Biochemist: How does a small helical binder grip a greasy patch ringed by histidines, carboxylates and polar side chains? That is the problem on our target, the IIA component of a glucose-subfamily PTS system from Bacillota.

Target sequence: MEKIKTFLAPIKGKLLDISCVPDEVFADRVMGDGFALDILGGEVIAPMDGVVTAVFPGGHAVCLQADCGVQVLIHIGLETHTIKHLYKTKVEQGQHVKAGDLLVVADYKKLRKKAKSPITPIVFLNQEKIELLKENEMVEAGDTGIIRITVQDA

Starting binder: MTREEFKEKIKGLPTEEKMDVIQDQLEYLYEQEATLDVIGQWLKDFSKEEKRQAFKMVIAFYMNLGKQ

Backbone model:
């Protein structure tokens, strides 16, 4: 069973197929289907209403359990573990958020300069299927209609 | 343990025993603030299915910490 879910672009950038991520775990869909953003800003917003289920060490990744049942992980940049003071988390694990609420602020200039890549995979953890509606287009944080999410029955 | 110690410990093990070794390392990796892509480097030589199983364990571990 599939449904179209309202999903906001979480970060400003160029929308890419997940296979473009220069990290095989993400590109091979090891954790699930998804997409990526080649980011052009550091403000990361909640793409859906839900609960923050995890804030990963240093703030490099956040998991959100959406009210509608979608589970999404946003992994901000690649190979950032040695870069100090890169992220400011704006939420805590267990916190309720609405679509558009600020989750993390990344130091975008430092990220682009020092990380392996600013490319940011967005992975769906509950076997959701993702269709890109604006592949290779620039999006702003908060833009709608960028992907279609198909939810699998439990 | 270190990445090199992990590599030696999992050498030749069947999948289920590799997962047991990973389970034992989850708290250490959390304490070291390992990012998901660093964990992916530890798993470089795992099969795709083994990687999938391992990452499910890692993500579940982080989600359960918040429920304590």
């Amino acid at each position: 069973m599939e449904k179209i879910k309202t999903f906001l672009a979480p970060i400003k950038g160029k929308l890419l197929d997940i296979s473009c991520v220069p990290d095989e775990v993400f590109a091979d869909r090891v954790m699930g289907d998804g997409f990526a953003l080649d980011i052009l800003g550091g403000e990361v917003i909640a793409p859906m209403d839900g609960v923050v289920t995890a804030v990963f060490p240093g703030g490099h990744a956040v998991c959100l359990q959406a009210d509608c049942g979608v589970q999404v992980l946003i992994h901000i940049g690649l190979e950032t573990h040695t870069i100090k003071h890169l992220y400011k988390t704006k939420v805590e694990q267990g916190q309720h958020v609405k679509a558009g609420d600020l989750l993390v602020v990344a130091d975008y200039k430092k990220l682009r300069k020092k990380a392996k890549s600013p490319i940011t995979p967005i992975v769906f953890l509950n076997q959701e299927k993702i269709e890109l509606l604006k592949e290779n287009e620039m999006v702003e944080a908060g833009d709608t209609g960028i992907i279609r999410i198909t939810v699998q029955d439990a | 343990m270190t990445r090199e110690e992990f590599k030696e410990k999992i050498k030749g093990l069947p999948t289920e025993e590799k997962m047991d070794v990973i389970q034992d390392q989850l708290e250490y990796l959390y304490e070291q603030e390992a990012t998901l892509d660093v964990i992916g480097q530890w798993l470089k030589d795992f099969s795709k299915e083994e990687k999938r199983q391992a990452f499910k364990m890692v993500i579940a571990f982080y989600m359960n910490l918040g429920k304590q």

Structural biologist: The structures are computed, and each change in binding is a model's assessment of the interface, not a measurement. The binder's third helix sets L36 against target F56, L73 and H75, while its fourth runs from target V30 and M31 toward T53 and Q93.

Biochemist: The first candidate is E33D/D37N. How does it fare?

Structural biologist: Predicted affinity is lower. Binder residue 33, in a loop, still touches target P57. N37 keeps the hydrogen bond to the target's E79 backbone and removes a negative charge near target D23. That sounds helpful, so the contacts leave the result unexplained.

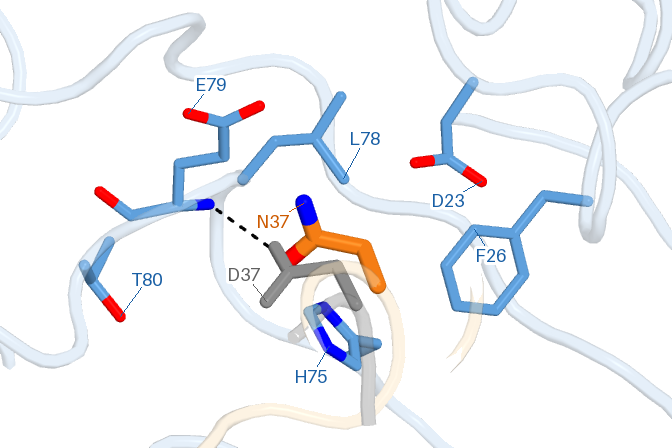
D37N near target D23, H75 and E79, with the old side chain gray, the new one orange and target residues blue. Throughout, dashed lines are the polar contacts of just the one model drawn; the text follows the consensus of the predictions, so the two can differ.

Biochemist: What about L36Y/I59M/Y62D/G66T?

Structural biologist: A large predicted loss, with no reliable placement of the binder. In the parent sequence, L36, I59 and Y62 make hydrophobic contacts, and G66's backbone bonds to target Q93. Replacing Y62's ring with a charge beside target F56 could be costly, but no mutation can be singled out.

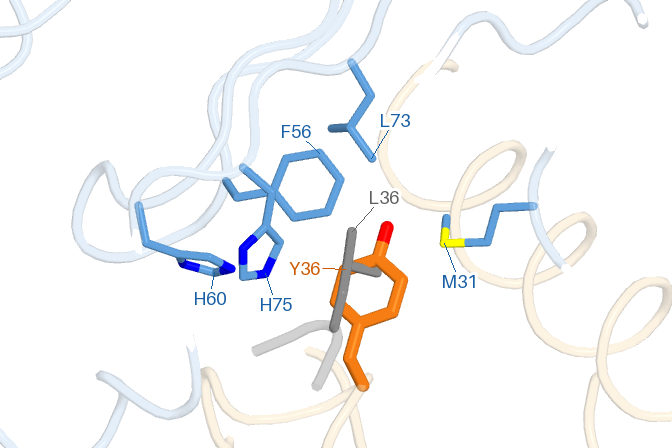
L36Y with target F56, L73 and H75.

Biochemist: And L36V/M63F?

Structural biologist: The pair is predicted to destabilize the complex. The shorter V36 touches target F26 and M31 but loses L73 and the backbone hydrogen bond to H60. On the fourth helix, binder F63 keeps target T53 but loses C63 and Q71. Either may fit less well.

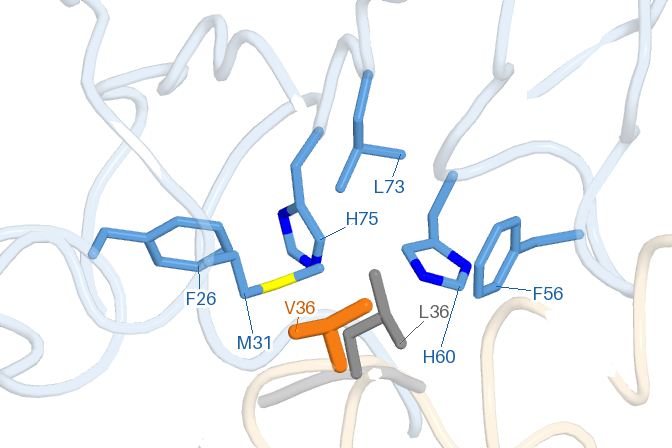
L36V among target F26, M31, F56 and L73.

Biochemist: Next is Q41H/K51M/R52L/Y62L.

Structural biologist: It ranks lower. H41 gains a hydrogen bond to target D23 and M51 leans on V30, but L52 cannot make arginine's bond to the V30 backbone. L62 retains target F56 while losing P57 and its backbone bond to Q93. The losses presumably outweigh the gains.

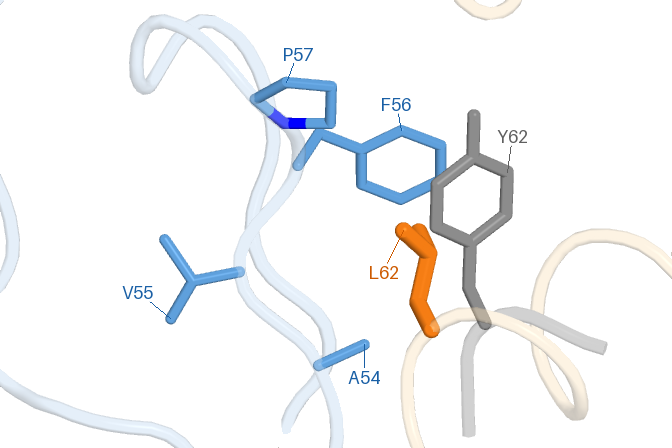
Y62L beside target A54, F56 and P57.

Biochemist: What does M63Q do alone?

Structural biologist: It is predicted to stabilize the complex, and this becomes the parent sequence. Methionine lies against target T53, C63 and Q71. Glutamine has similar reach, but its amide hydrogen-bonds to T53 and Q71, while the backbone bond to Q93 persists. Pairing with these polar neighbors probably explains the gain.

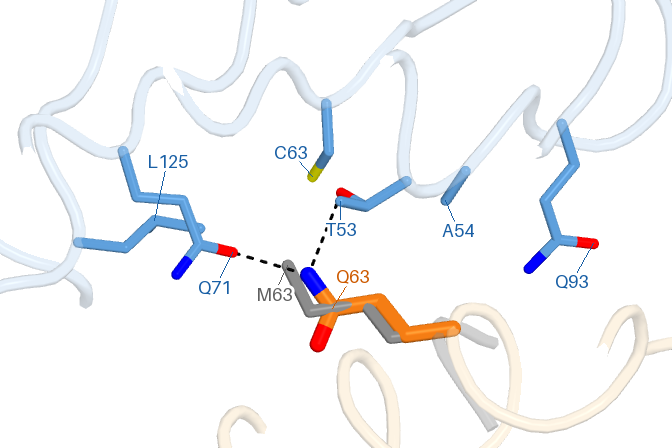
M63Q with target T53, Q71 and Q93.

Biochemist: On that background, R52K/Y62F?

Structural biologist: Predicted affinity is about the same, so the parent sequence stays. K52 touches target V30, as arginine does here. F62 preserves the contacts with target F56, P57 and Q93, suggesting that the ring matters more than its hydroxyl.

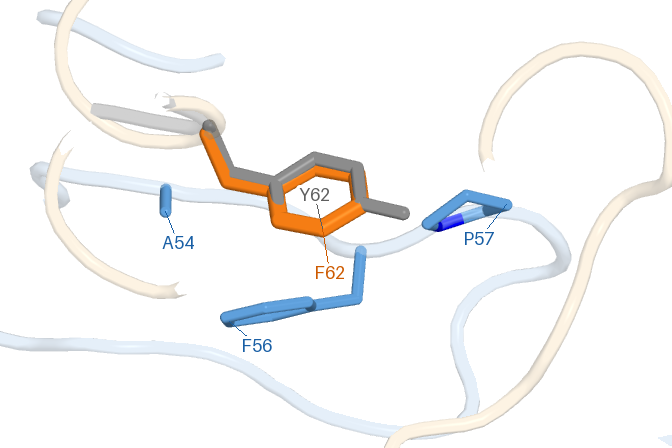
Y62F next to target F56 and P57.

Biochemist: And K51L?

Structural biologist: That is expected to reduce affinity. In the parent sequence, this fourth-helix lysine rests on target V30 and forms a salt bridge with E24. Leucine keeps only the V30 contact, so the missing charge pair is the likely cost.

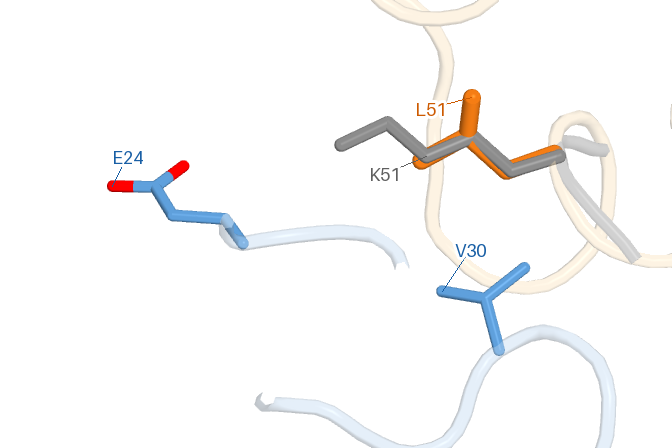
K51L near target E24 and V30.

Biochemist: What happens with L36F?

Structural biologist: A predicted loss. The ring keeps target F56, L73 and H75 and adds M31, but the backbone bond to H60 disappears, as does binder Q41's bond to target E79. The bulkier side chain may sit awkwardly despite touching more.

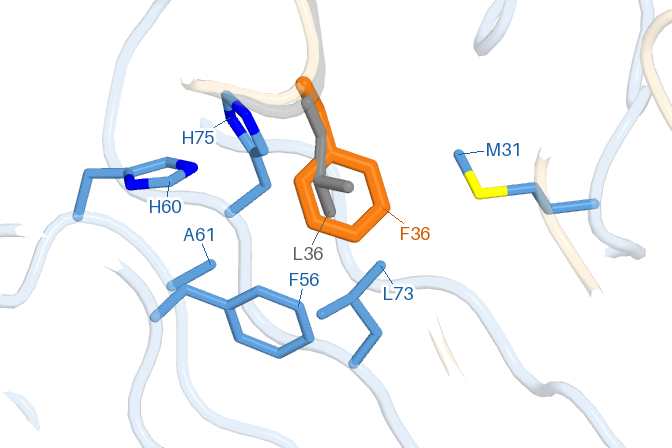
L36F amid target M31, F56, H60, L73 and H75.

Biochemist: How about Q63L?

Structural biologist: It ranks below the parent sequence. Leucine still touches target T53 and keeps the backbone bond to Q93, but it cannot make the amide's hydrogen bonds to T53 and Q71, which probably accounts for the drop.

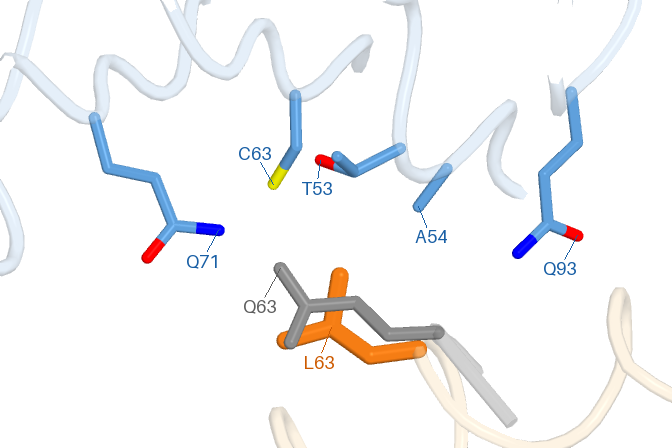
Q63L beside target T53 and Q71.

Biochemist: And Q63A?

Structural biologist: Predicted affinity falls. Alanine retains only the backbone bond to target Q93, and neighboring binder Y62 loses its own bond to that residue. Backbone contact alone seems a poor substitute for a side chain reaching T53 and Q71.

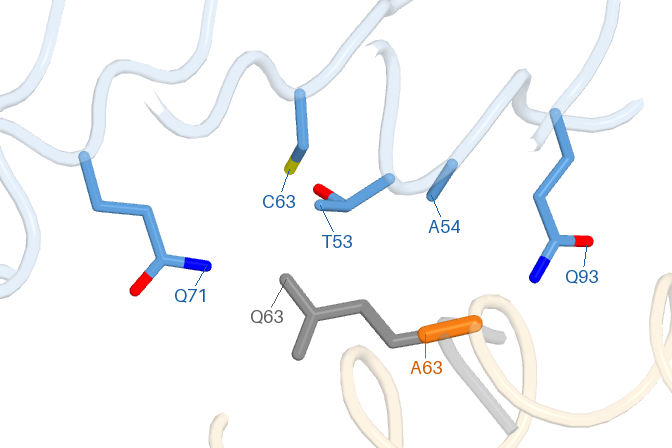
Q63A with target T53, Q71 and Q93.

Biochemist: The next candidate is K7Q/M57R.

Structural biologist: A predicted gain, and both mutations join the parent sequence. Neither position, on the first and fourth helices respectively, contacts the target consistently before or after. Binder I59 trades target M31 and L125 for F56, but that offers no clear explanation.

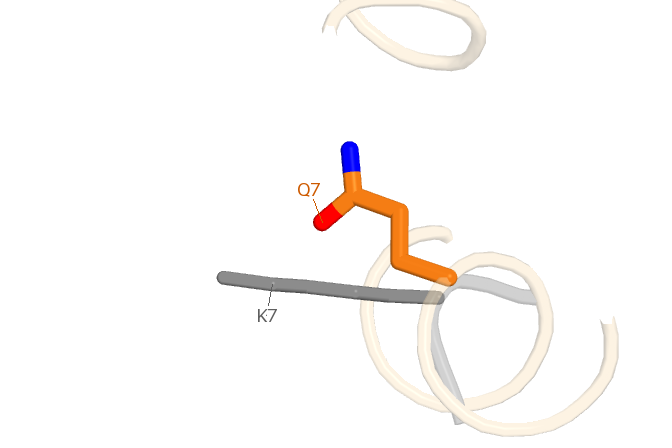
K7Q, with no target residue close enough to draw.

Biochemist: What does Q41K do?

Structural biologist: Predicted affinity is essentially unchanged, and the mutation is not kept. On the third helix, a hydrogen bond to target E79 becomes a salt bridge with it. One polar interaction may simply replace another of similar worth.

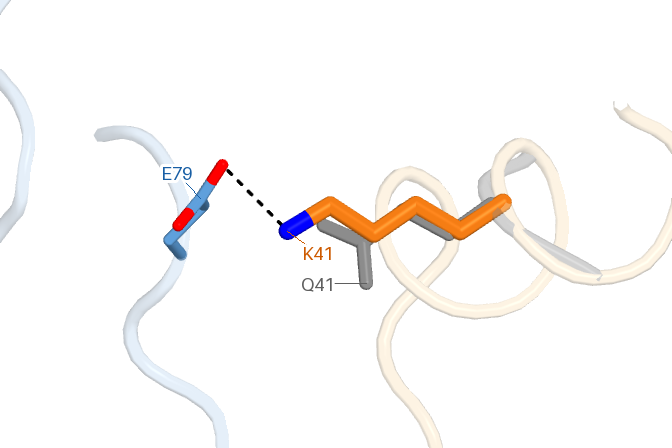
Q41K beside target E79.

Biochemist: And P14S/A34V/Q41K/Q63M?

Structural biologist: It ranks about level, leaving the parent sequence in place. Loop position 14 has no lasting target contact, V34 only grazes target H60, and K41 pairs with E79. Binder M63 gives up the side-chain hydrogen bonds but regains target C63. Given the earlier M63Q result, the other mutations may offset a cost, or glutamine's advantage may depend on background.

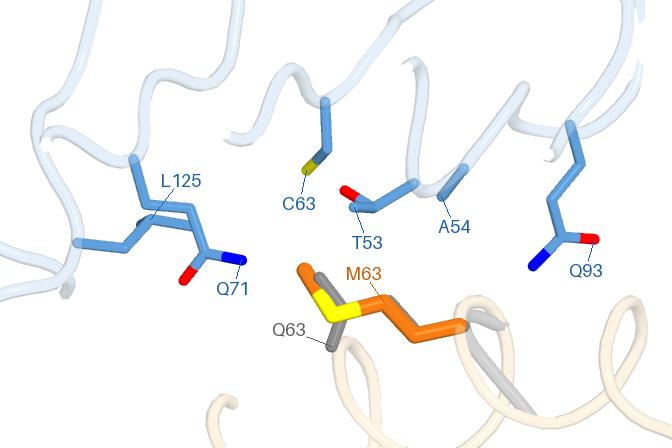
Q63M near target T53, C63 and Q71.

Biochemist: Then R3M/E33K?

Structural biologist: There is no appreciable predicted change, so neither is adopted. Position 3, on the first helix, stays clear of the target. K33 still touches target P57 but lacks the backbone bond that E33 makes to H81 in the parent sequence. The loop appears to tolerate a charge reversal.

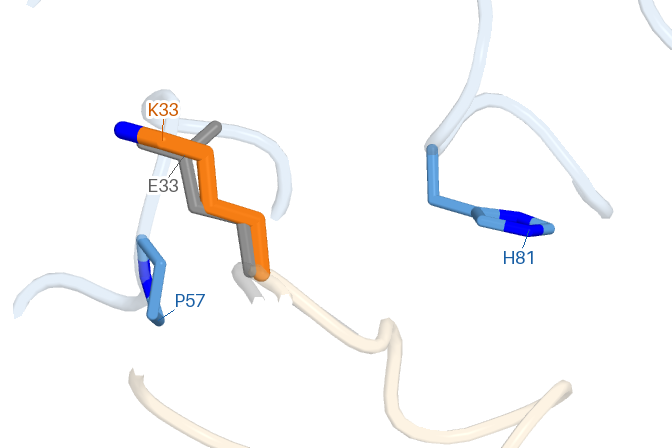
E33K with target P57 and H81.

Biochemist: What about I22L/E33K/A34V/Q41K?

Structural biologist: This is expected to enhance affinity, and it becomes the parent sequence. L22, on the second helix, has no persistent target contact. K33 keeps target P57 without the H81 bond, and V34, like alanine, only brushes the surface. K41 now bridges both target D23 and E79, although it approaches the positive K116. Binder D37 also gains a backbone bond to target H75, and I59 returns from F56 to L125. Better charge pairing may help, but Q41K alone makes no predicted difference, so credit belongs to the combination.

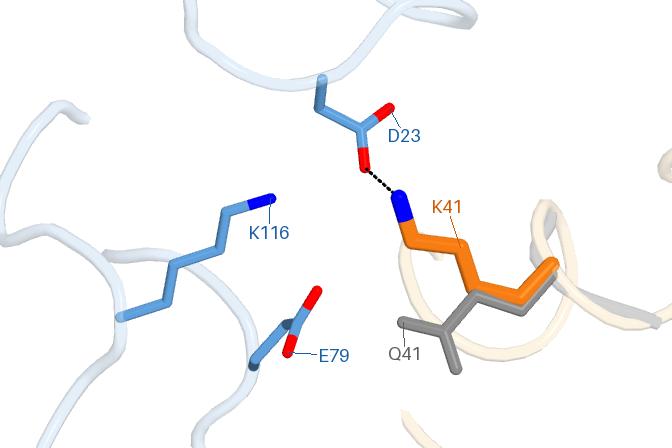
Q41K among target D23, E79 and K116.

Biochemist: How does D37E fare?

Structural biologist: It is predicted to destabilize the complex. The longer side chain keeps the bond to the target's E79 backbone, hydrogen-bonds to H75 and presses against F26 and the negative D23. Meanwhile, its backbone bond to H75 goes, as do binder L36's bond to target H60 and K41's salt bridge with D23. The extra methylene seems to unsettle its neighbors.

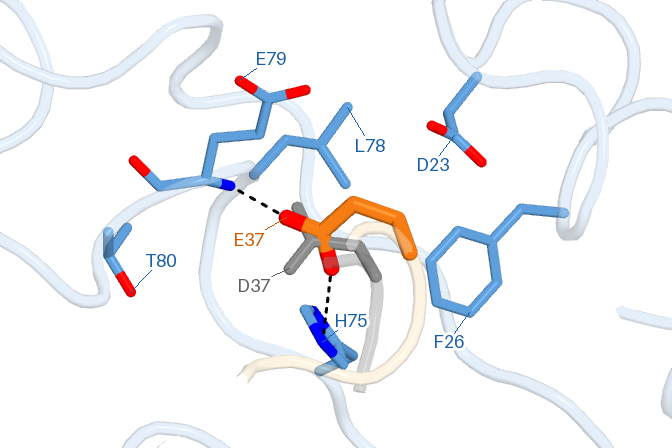
D37E with target D23, F26, H75 and E79.

Biochemist: And L36F on this parent sequence?

Structural biologist: Predicted affinity is far lower. Phenylalanine again adds target M31, and this time keeps all of leucine's contacts, including the H60 bond. The contacts therefore don't explain the loss, and that bond cannot be the common cause. A poor fit for the rigid ring remains plausible.

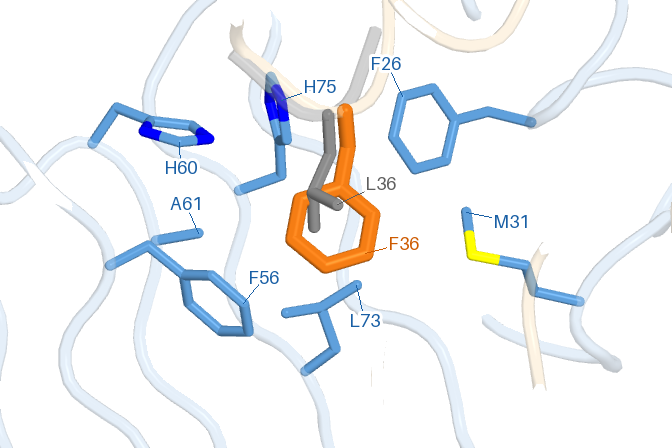
L36F surrounded by target M31, F56, H60, L73 and H75.

Biochemist: Which design comes out best overall?

Structural biologist: The one carrying K7Q/I22L/E33K/A34V/Q41K/M57R/M63Q. It ranks far higher than the start, with a confidently predicted interface.

Final binder: MTREEFQEKIKGLPTEEKMDVLQDQLEYLYEQKVTLDVIGKWLKDFSKEEKRQAFKRVIAFYQNLGKQ

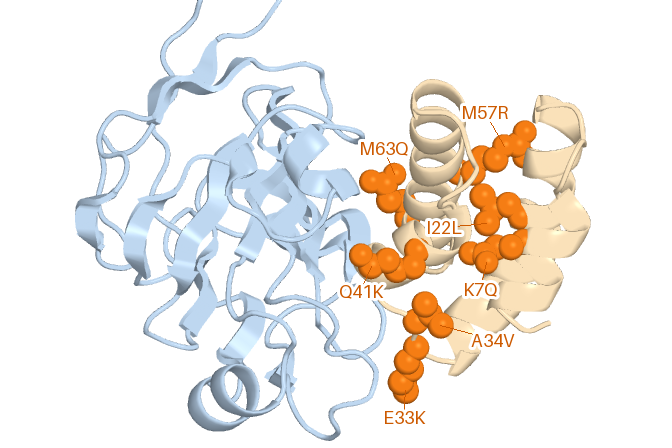
The final complex, with the target pale blue, the binder pale orange and side chains that differ from the start as orange spheres.

Biochemist: So what does this target want from a binder?

Structural biologist: The predictions favor a closely fitted hydrophobic center with polar partners around it. That means leucine at binder 36 against target F56, L73 and H75, and an aromatic ring at 62 over F56 and P57. Binder F55 and I59 add nonpolar contacts, though neither is varied alone.

Around these, the models prefer a short aspartate at 37 by the target's E79 backbone, lysine at 51 for E24, and glutamine at 63 for T53 and Q71. Lysine at 41 suits target D23 and E79, but shows a predicted gain only in combination. They argue against phenylalanine at 36, glutamate at 37, leucine at 51, and leucine or alanine at 63. On this surface, touching more of the target does not by itself raise predicted affinity.